How can a small helical protein grip a surface where charged side chains sit beside exposed backbone and a few nonpolar groups? Lysine and arginine offer both charged tips and greasy stems, and any polar group that becomes buried needs a partner to replace water. That is the problem posed by this site on a ribbon-helix-helix CopG domain-containing protein from Limosilactobacillus.

Target sequence: MPKQTTIRLPIELTQSVDELAERLGFSRSDIIKTAILRYLLTDRLNDFNETTVGSGNFVRTVIYLNDNLKGYLKQLSSATNTSINALIIYATLKTCDHYSKLLTELGL

Starting minibinder, 75 residues: SNAEKRRMARELQAYIRRAMEEFKGNPAAVSSLQQILDQAEEMEANPEKYEEDEIDDLAMDVRVAVRLEREKAAQ

The two are predicted to dock like this:
Amino acid sequence: MPKQTTIRLPIELTQSVDELAERLGFSRSDIIKTAILRYLLTDRLNDFNETTVGSGNFVRTVIYLNDNLKGYLKQLSSATNTSINALIIYATLKTCDHYSKLLTELGL
Amino acid sequence: SNAEKRRMARELQAYIRRAMEEFKGNPAAVSSLQQILDQAEEMEANPEKYEEDEIDDLAMDVRVAVRLEREKAAQ
Repeated sequence: MPKQTTIRLPIELTQSVDELAERLGFSRSDIIKTAILRYLLTDRLNDFNETTVGSGNFVRTVIYLNDNLKGYLKQLSSATNTSINALIIYATLKTCDHYSKLLTELGL
Repeated sequence: SNAEKRRMARELQAYIRRAMEEFKGNPAAVSSLQQILDQAEEMEANPEKYEEDEIDDLAMDVRVAVRLEREKAAQ
């Protein structure tokens, strides 16, 4: 059963996510889950910077993750000494950068 | 348990309040810490909505945020 997971996204990142979601016809949650799948299951965090957690203001948002995926994220968090929230921010930043460029290249 | 989650959330709130006092001359830092405090208060009020791991995750973020603010102040 999927469970509610509350995350905190920087305000500016949330705006970028919502803009990308609008361009694709997706929800904010769809973009975040895509980011988890694309960057946290196969990426080694080579360009992670702890300042992504930062001291700036954030927007609370909710996603639903099943026990298996959440358990994997807990293991990754422990292995990298990085909060799940920070990992999700990292993945979401990379997703917004990648797809914003791709959609622009495709004229979308 | 909900009792343990409430205890964890209260301890985190105490830490955040001390950090807010440390940085009270920095309104931006206090504002972001207040938002985290609001989340910790929500977890204490509604422990059934959260897992212990989520409270630990928030605590990790607070400690990183405080460390980064101390480093900025030391520049």

All structures and effects here are computed predictions, and real binding may differ. Each candidate is made from and compared with the parent, the best design so far, which only an improvement replaces.

What does E54V do in the binder's third helix? Computed binding goes down sharply. Glu54 forms a salt bridge with target Lys70, whereas valine only grazes that lysine and target Thr6. A short, nonpolar side chain seems a poor replacement, and new salt bridges elsewhere do not compensate.

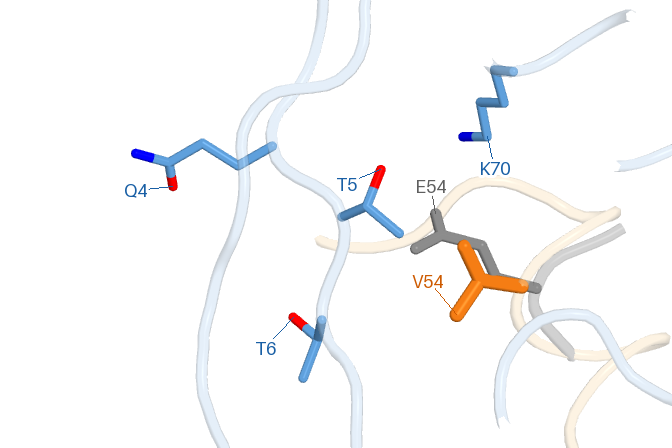
E54V near target Thr6 and Lys70, with the old side chain gray, the new one orange and target residues blue. These views use one predicted model apiece and draw its polar contacts as dashes; some don't hold up in repeat predictions, and the text doesn't count them.

How does I36Y/Q39L, in the second helix, fare? This candidate is expected to be a stronger binder and becomes the parent. Tyr36 rests against target Phe58, as isoleucine did. Leu39 trades a hydrogen bond to target Arg60 for packing against both Arg60 and Arg8. Leucine plausibly suits the arginine stems, though neither substitution can be credited alone.

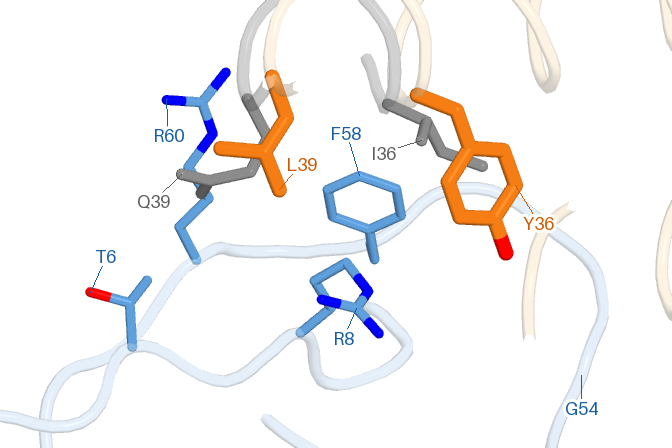
I36Y/Q39L with target Arg8, Phe58 and Arg60.

What follows from Q35M/D38E in the same helix? The pair is predicted to be neutral and is not kept. Met35 still lies against target Asn57 and Phe58 but cannot make glutamine's hydrogen bond to the Phe58 backbone. Binder position 38 stays at the fringe of target Arg60. Methionine's packing may offset the missing bond.

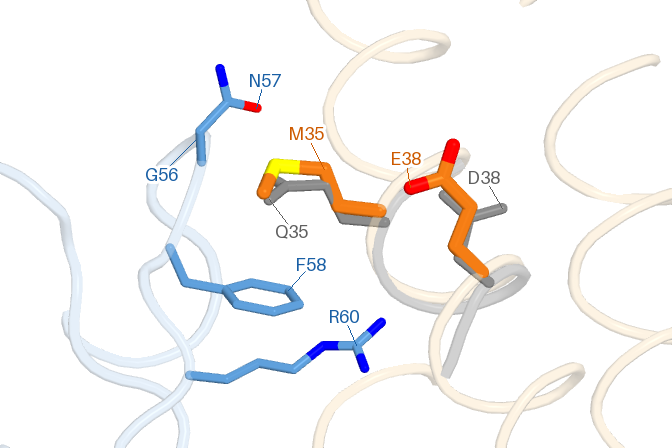
Q35M/D38E beside target Asn57, Phe58 and Arg60.

Does A65F, in the third helix, change anything? Computed binding stays about level, so alanine remains. Ala65 skims target Gly54, and the much larger ring only skims the loop from Gly54 to Gly56. That loop apparently offers no pocket to fill.

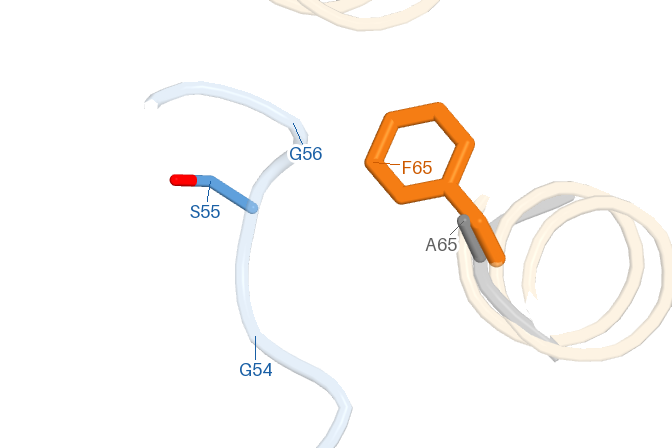
A65F beside target Gly54, Ser55 and Gly56.

What about D38Q/D57E, with a substitution in each of these helices? It is a predicted loss. The parent's Asp57 pairs with target Arg8 and hydrogen-bonds to the backbone of target Ile84 and Asn85. Glu57 keeps the Ile84 bond but loses the others, while Gln38 has no stable partner. The longer acid probably fits less well, although the two effects are not separated.

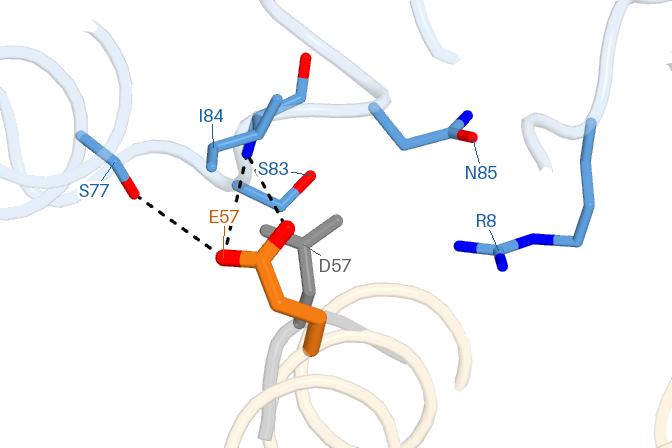
D57E among target Arg8, Ser83, Ile84 and Asn85.

How does the second helix take L39K? The candidate scores far below the parent. Leu39 lies against target Arg8 and Arg60, and with lysine there the binder cannot be placed reliably. A likely cause is repulsion from putting a positive charge beside those arginines.

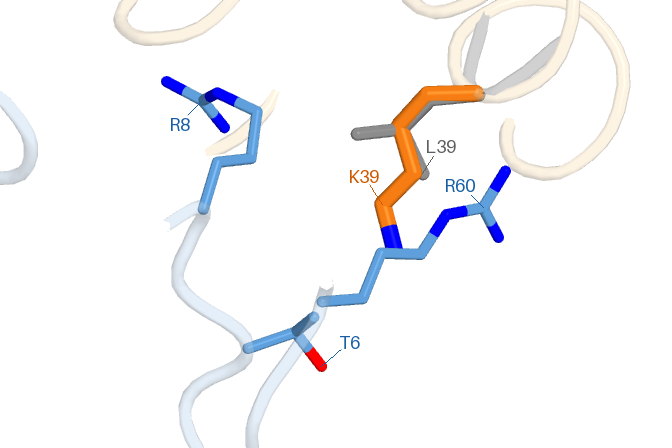
L39K laid onto the parent's pose, near target Arg8 and Arg60.

What happens with D53F, near the start of the third helix? Computed binding goes up, and Phe53 is carried forward. Aspartate forms a salt bridge with target Lys74, whereas the ring spreads across target Thr5, Lys70, Lys74 and Ile84. Covering lysine stems and an isoleucine appears to outweigh that bridge and the one lost from binder Glu51.

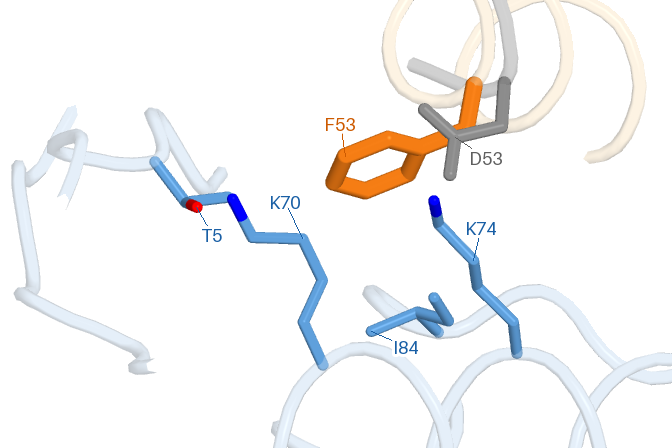
D53F with target Thr5, Lys70, Lys74 and Ile84.

And a ring next door, through E54Y? It is predicted to be strongly deleterious. In this parent, Glu54 touches target Thr5 and hydrogen-bonds to the backbone of Thr6, in a strand. Tyrosine contacts and bonds to Thr5 but gives up the backbone bond, suggesting that a carboxylate suits this strand better.

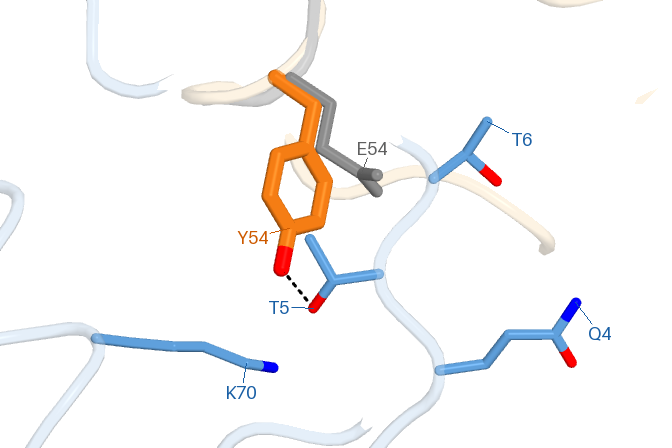
E54Y near target Gln4, Thr5 and Thr6.

Where does E54D/L68R, at opposite ends of the third helix, land? It scores far below the parent. Asp54 only brushes target Gln4 to Thr6, without the backbone bond. Arg68 leaves leucine's place against target Glu50 and Thr51 and hardly reaches Thr52. Both ends loosen, so either substitution could be responsible.

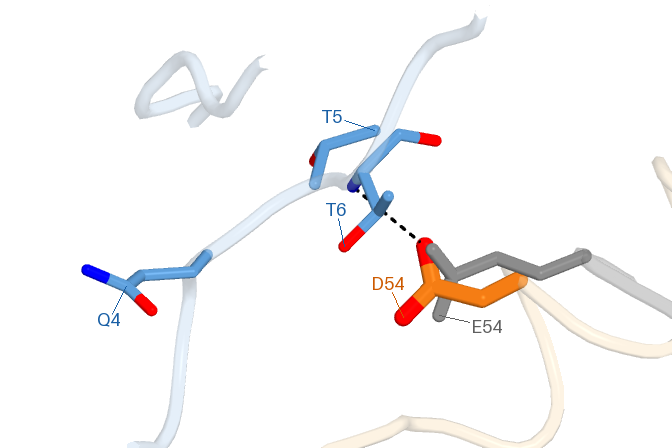
E54D alongside target Gln4, Thr5 and Thr6.

What comes of Y36I/L58K, spanning both helices? The result is a large predicted loss. In the parent, Tyr36 meets target Phe58 and Leu58 meets target Arg8, but the candidate has no dependable bound arrangement. Since Ile36 is compatible with the starting interface, suspicion falls on placing lysine beside Arg8, though this is not tested alone.

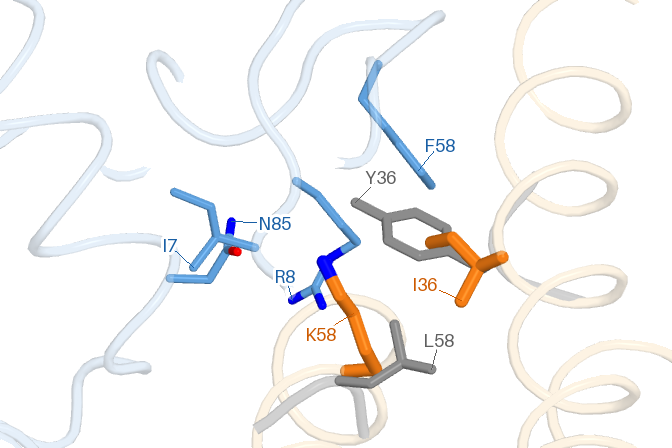
Y36I/L58K laid onto the parent's pose, with target Arg8 and Phe58.

What if the second helix instead carries Y36S? This is predicted to be beneficial and gives the new parent. Serine has little of tyrosine's contact with target Phe58, yet binder Ser31 and Gln35 gain hydrogen bonds to target Asn57, and binder Ser32 settles against it. Removing bulk may let the helix sit better on this loop.

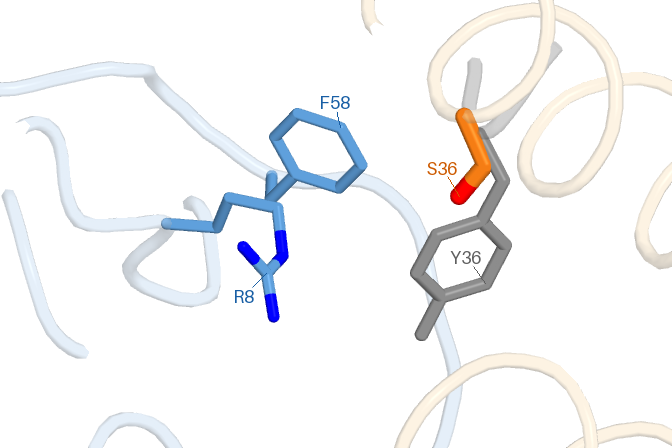
Y36S with target Arg8 and Phe58.

How does Q35N/F53D compare? It is expected to be a weaker binder. Asn35 keeps the bond to the target's Phe58 backbone but loses the one to Asn57. Asp53 makes salt bridges with target Lys70 and Lys74 while abandoning Thr5 and Ile84. Charge pairing may not fully replace the ring, but the shorter amide could also contribute.

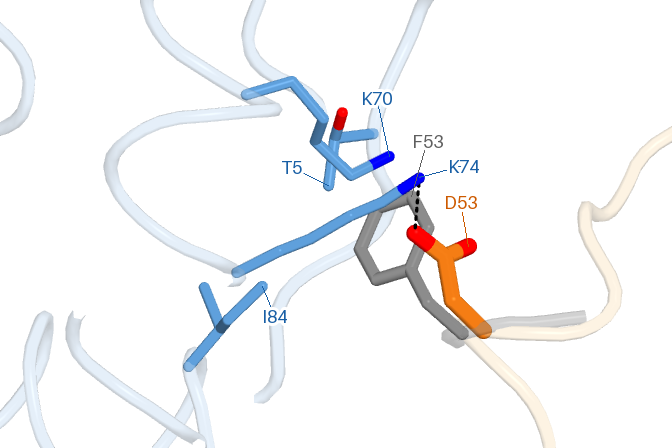
F53D among target Thr5, Lys70, Lys74 and Ile84.

What is the effect of A65P? Computed binding goes down. A faint contact with target Gly54 shifts to Ser55, and binder Glu51 slips off target Lys70, which explains little. Proline lacks the backbone hydrogen that a helix needs, so it may distort the binder's third helix.

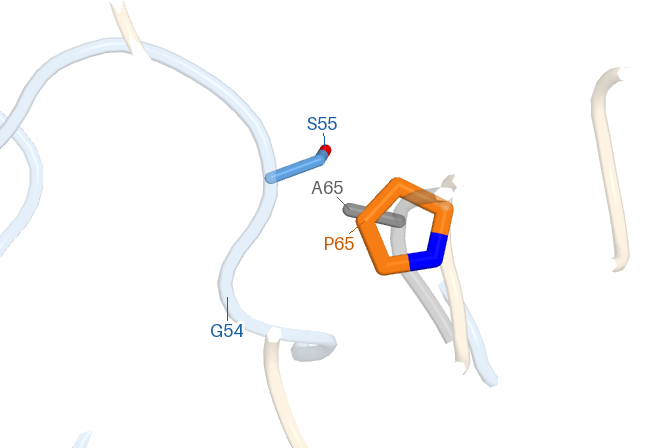
A65P next to target Gly54 and Ser55.

What does E54D do by itself? It brings a large predicted loss. Asp54 retains the bond to the target's Thr6 backbone but no longer rests on Thr5, and distant binder Ser32 leaves target Gly56 and Asn57. With charge unchanged, reach is the likely issue: the shorter side chain may shift the whole binder.

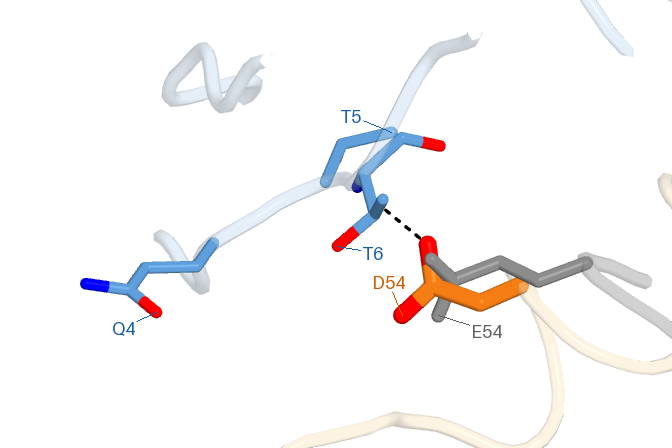
E54D with target Gln4, Thr5 and Thr6.

How about adding a charge to the second helix with Q35E? The candidate scores level with the parent, which is retained. Glu35 reproduces glutamine's packing and hydrogen bonds at target Asn57 and Phe58, although binder Glu42 loses its bridge to target Arg60. The added charge seems to bring no net advantage.

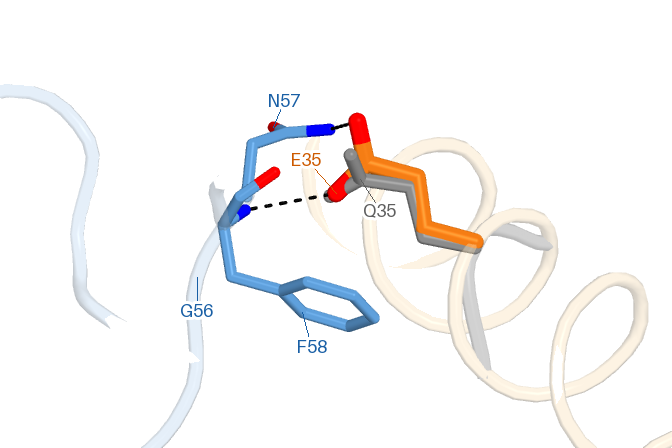
Q35E beside target Gly56, Asn57 and Phe58.

What results from F53Q? The candidate is expected to be a much weaker binder. Glutamine reaches target Lys74 and Ile84 but loses the ring's contacts with Thr5 and Lys70. It offers neither a broad nonpolar face nor aspartate's compensating charge, which may explain the size of the drop.

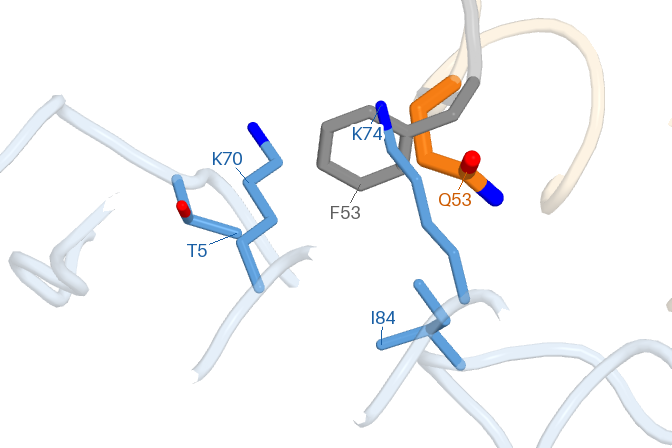
F53Q near target Thr5, Lys70, Lys74 and Ile84.

And F53Y at the same position? It is predicted to be neutral, so phenylalanine stays. Tyrosine still covers target Lys70, Lys74 and Ile84, although both it and binder Glu54 lack the parent's packing with target Thr5. The ring's place among those helical residues thus seems more important than touching Thr5.

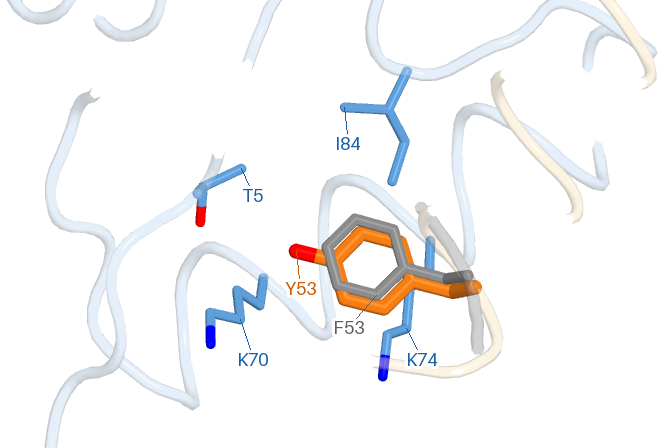
F53Y among target Thr5, Lys70, Lys74 and Ile84.

How does L39A/D61Y, across the two helices, turn out? Computed binding falls steeply. The parent's Leu39 lies on target Arg8 and Arg60, while its Asp61 bridges to Arg8 and hydrogen-bonds to target Ser83. No trustworthy complex emerges for the candidate. Both substitutions remove partners of Arg8, a plausible cause, but their shares are unknown.

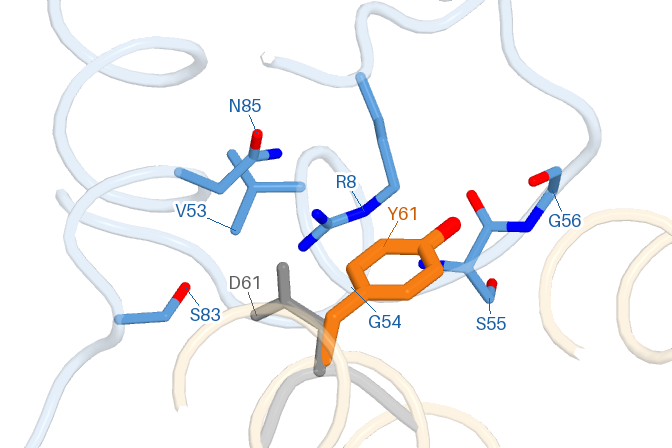
D61Y laid onto the parent's pose, near target Arg8, Ser83 and Asn85.

What does D61Q/L68R do in the third helix? It is predicted to be strongly deleterious. Gln61 has only a hydrogen bond to target Arg8 in place of the salt bridge, and touches target Ser83 without bonding. Binder position 68 moves from target Glu50 to Thr51, and binder Ser31 and Ser32 lose contacts with the target loop. The missing negative charge may matter, but L68R is never tested alone.

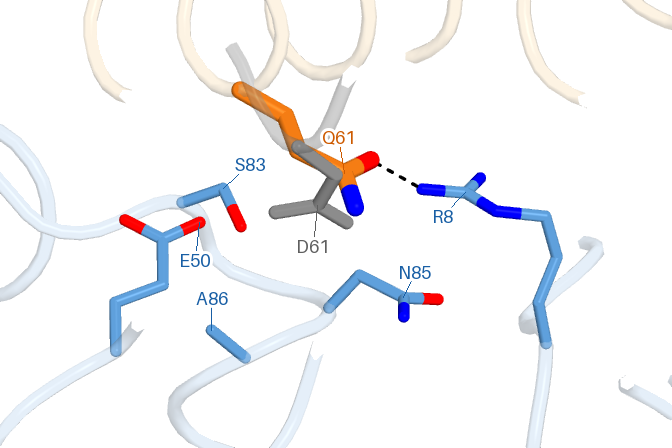
D61Q with target Arg8, Glu50 and Ser83.

The best design overall carries I36S/Q39L/D53F. It is expected to be a much stronger binder than the starting design, and its interface is predicted with confidence.

Final sequence: SNAEKRRMARELQAYIRRAMEEFKGNPAAVSSLQQSLDLAEEMEANPEKYEEFEIDDLAMDVRVAVRLEREKAAQ

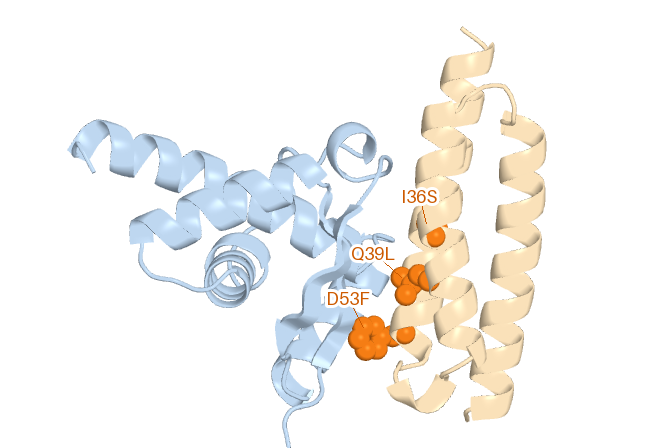
The final complex, with the target pale blue, the binder pale orange and the side chains that differ from the start as orange spheres.

For this target, the predictions favor nonpolar cover for lysine and arginine stems, combined with precisely placed acids. On the binder's third helix, that means phenylalanine or tyrosine at 53, against target Lys70, Lys74 and Ile84, and glutamate at 54, reaching the target's Thr6 backbone. Paired substitutions give less direct support for keeping binder Asp57 at the target's Ile84 and Asn85 backbone, binder Leu58 and Asp61 at target Arg8, and binder Leu68 at target Glu50.

On the second helix, they favor leucine at 39 against target Arg8 and Arg60, and a small serine at 36, with glutamine or glutamate at 35 bonding to target Asn57 and Phe58. They disfavor lysine beside the target's arginines, valine, tyrosine or aspartate at binder position 54, loss of the ring at 53, and proline at 65.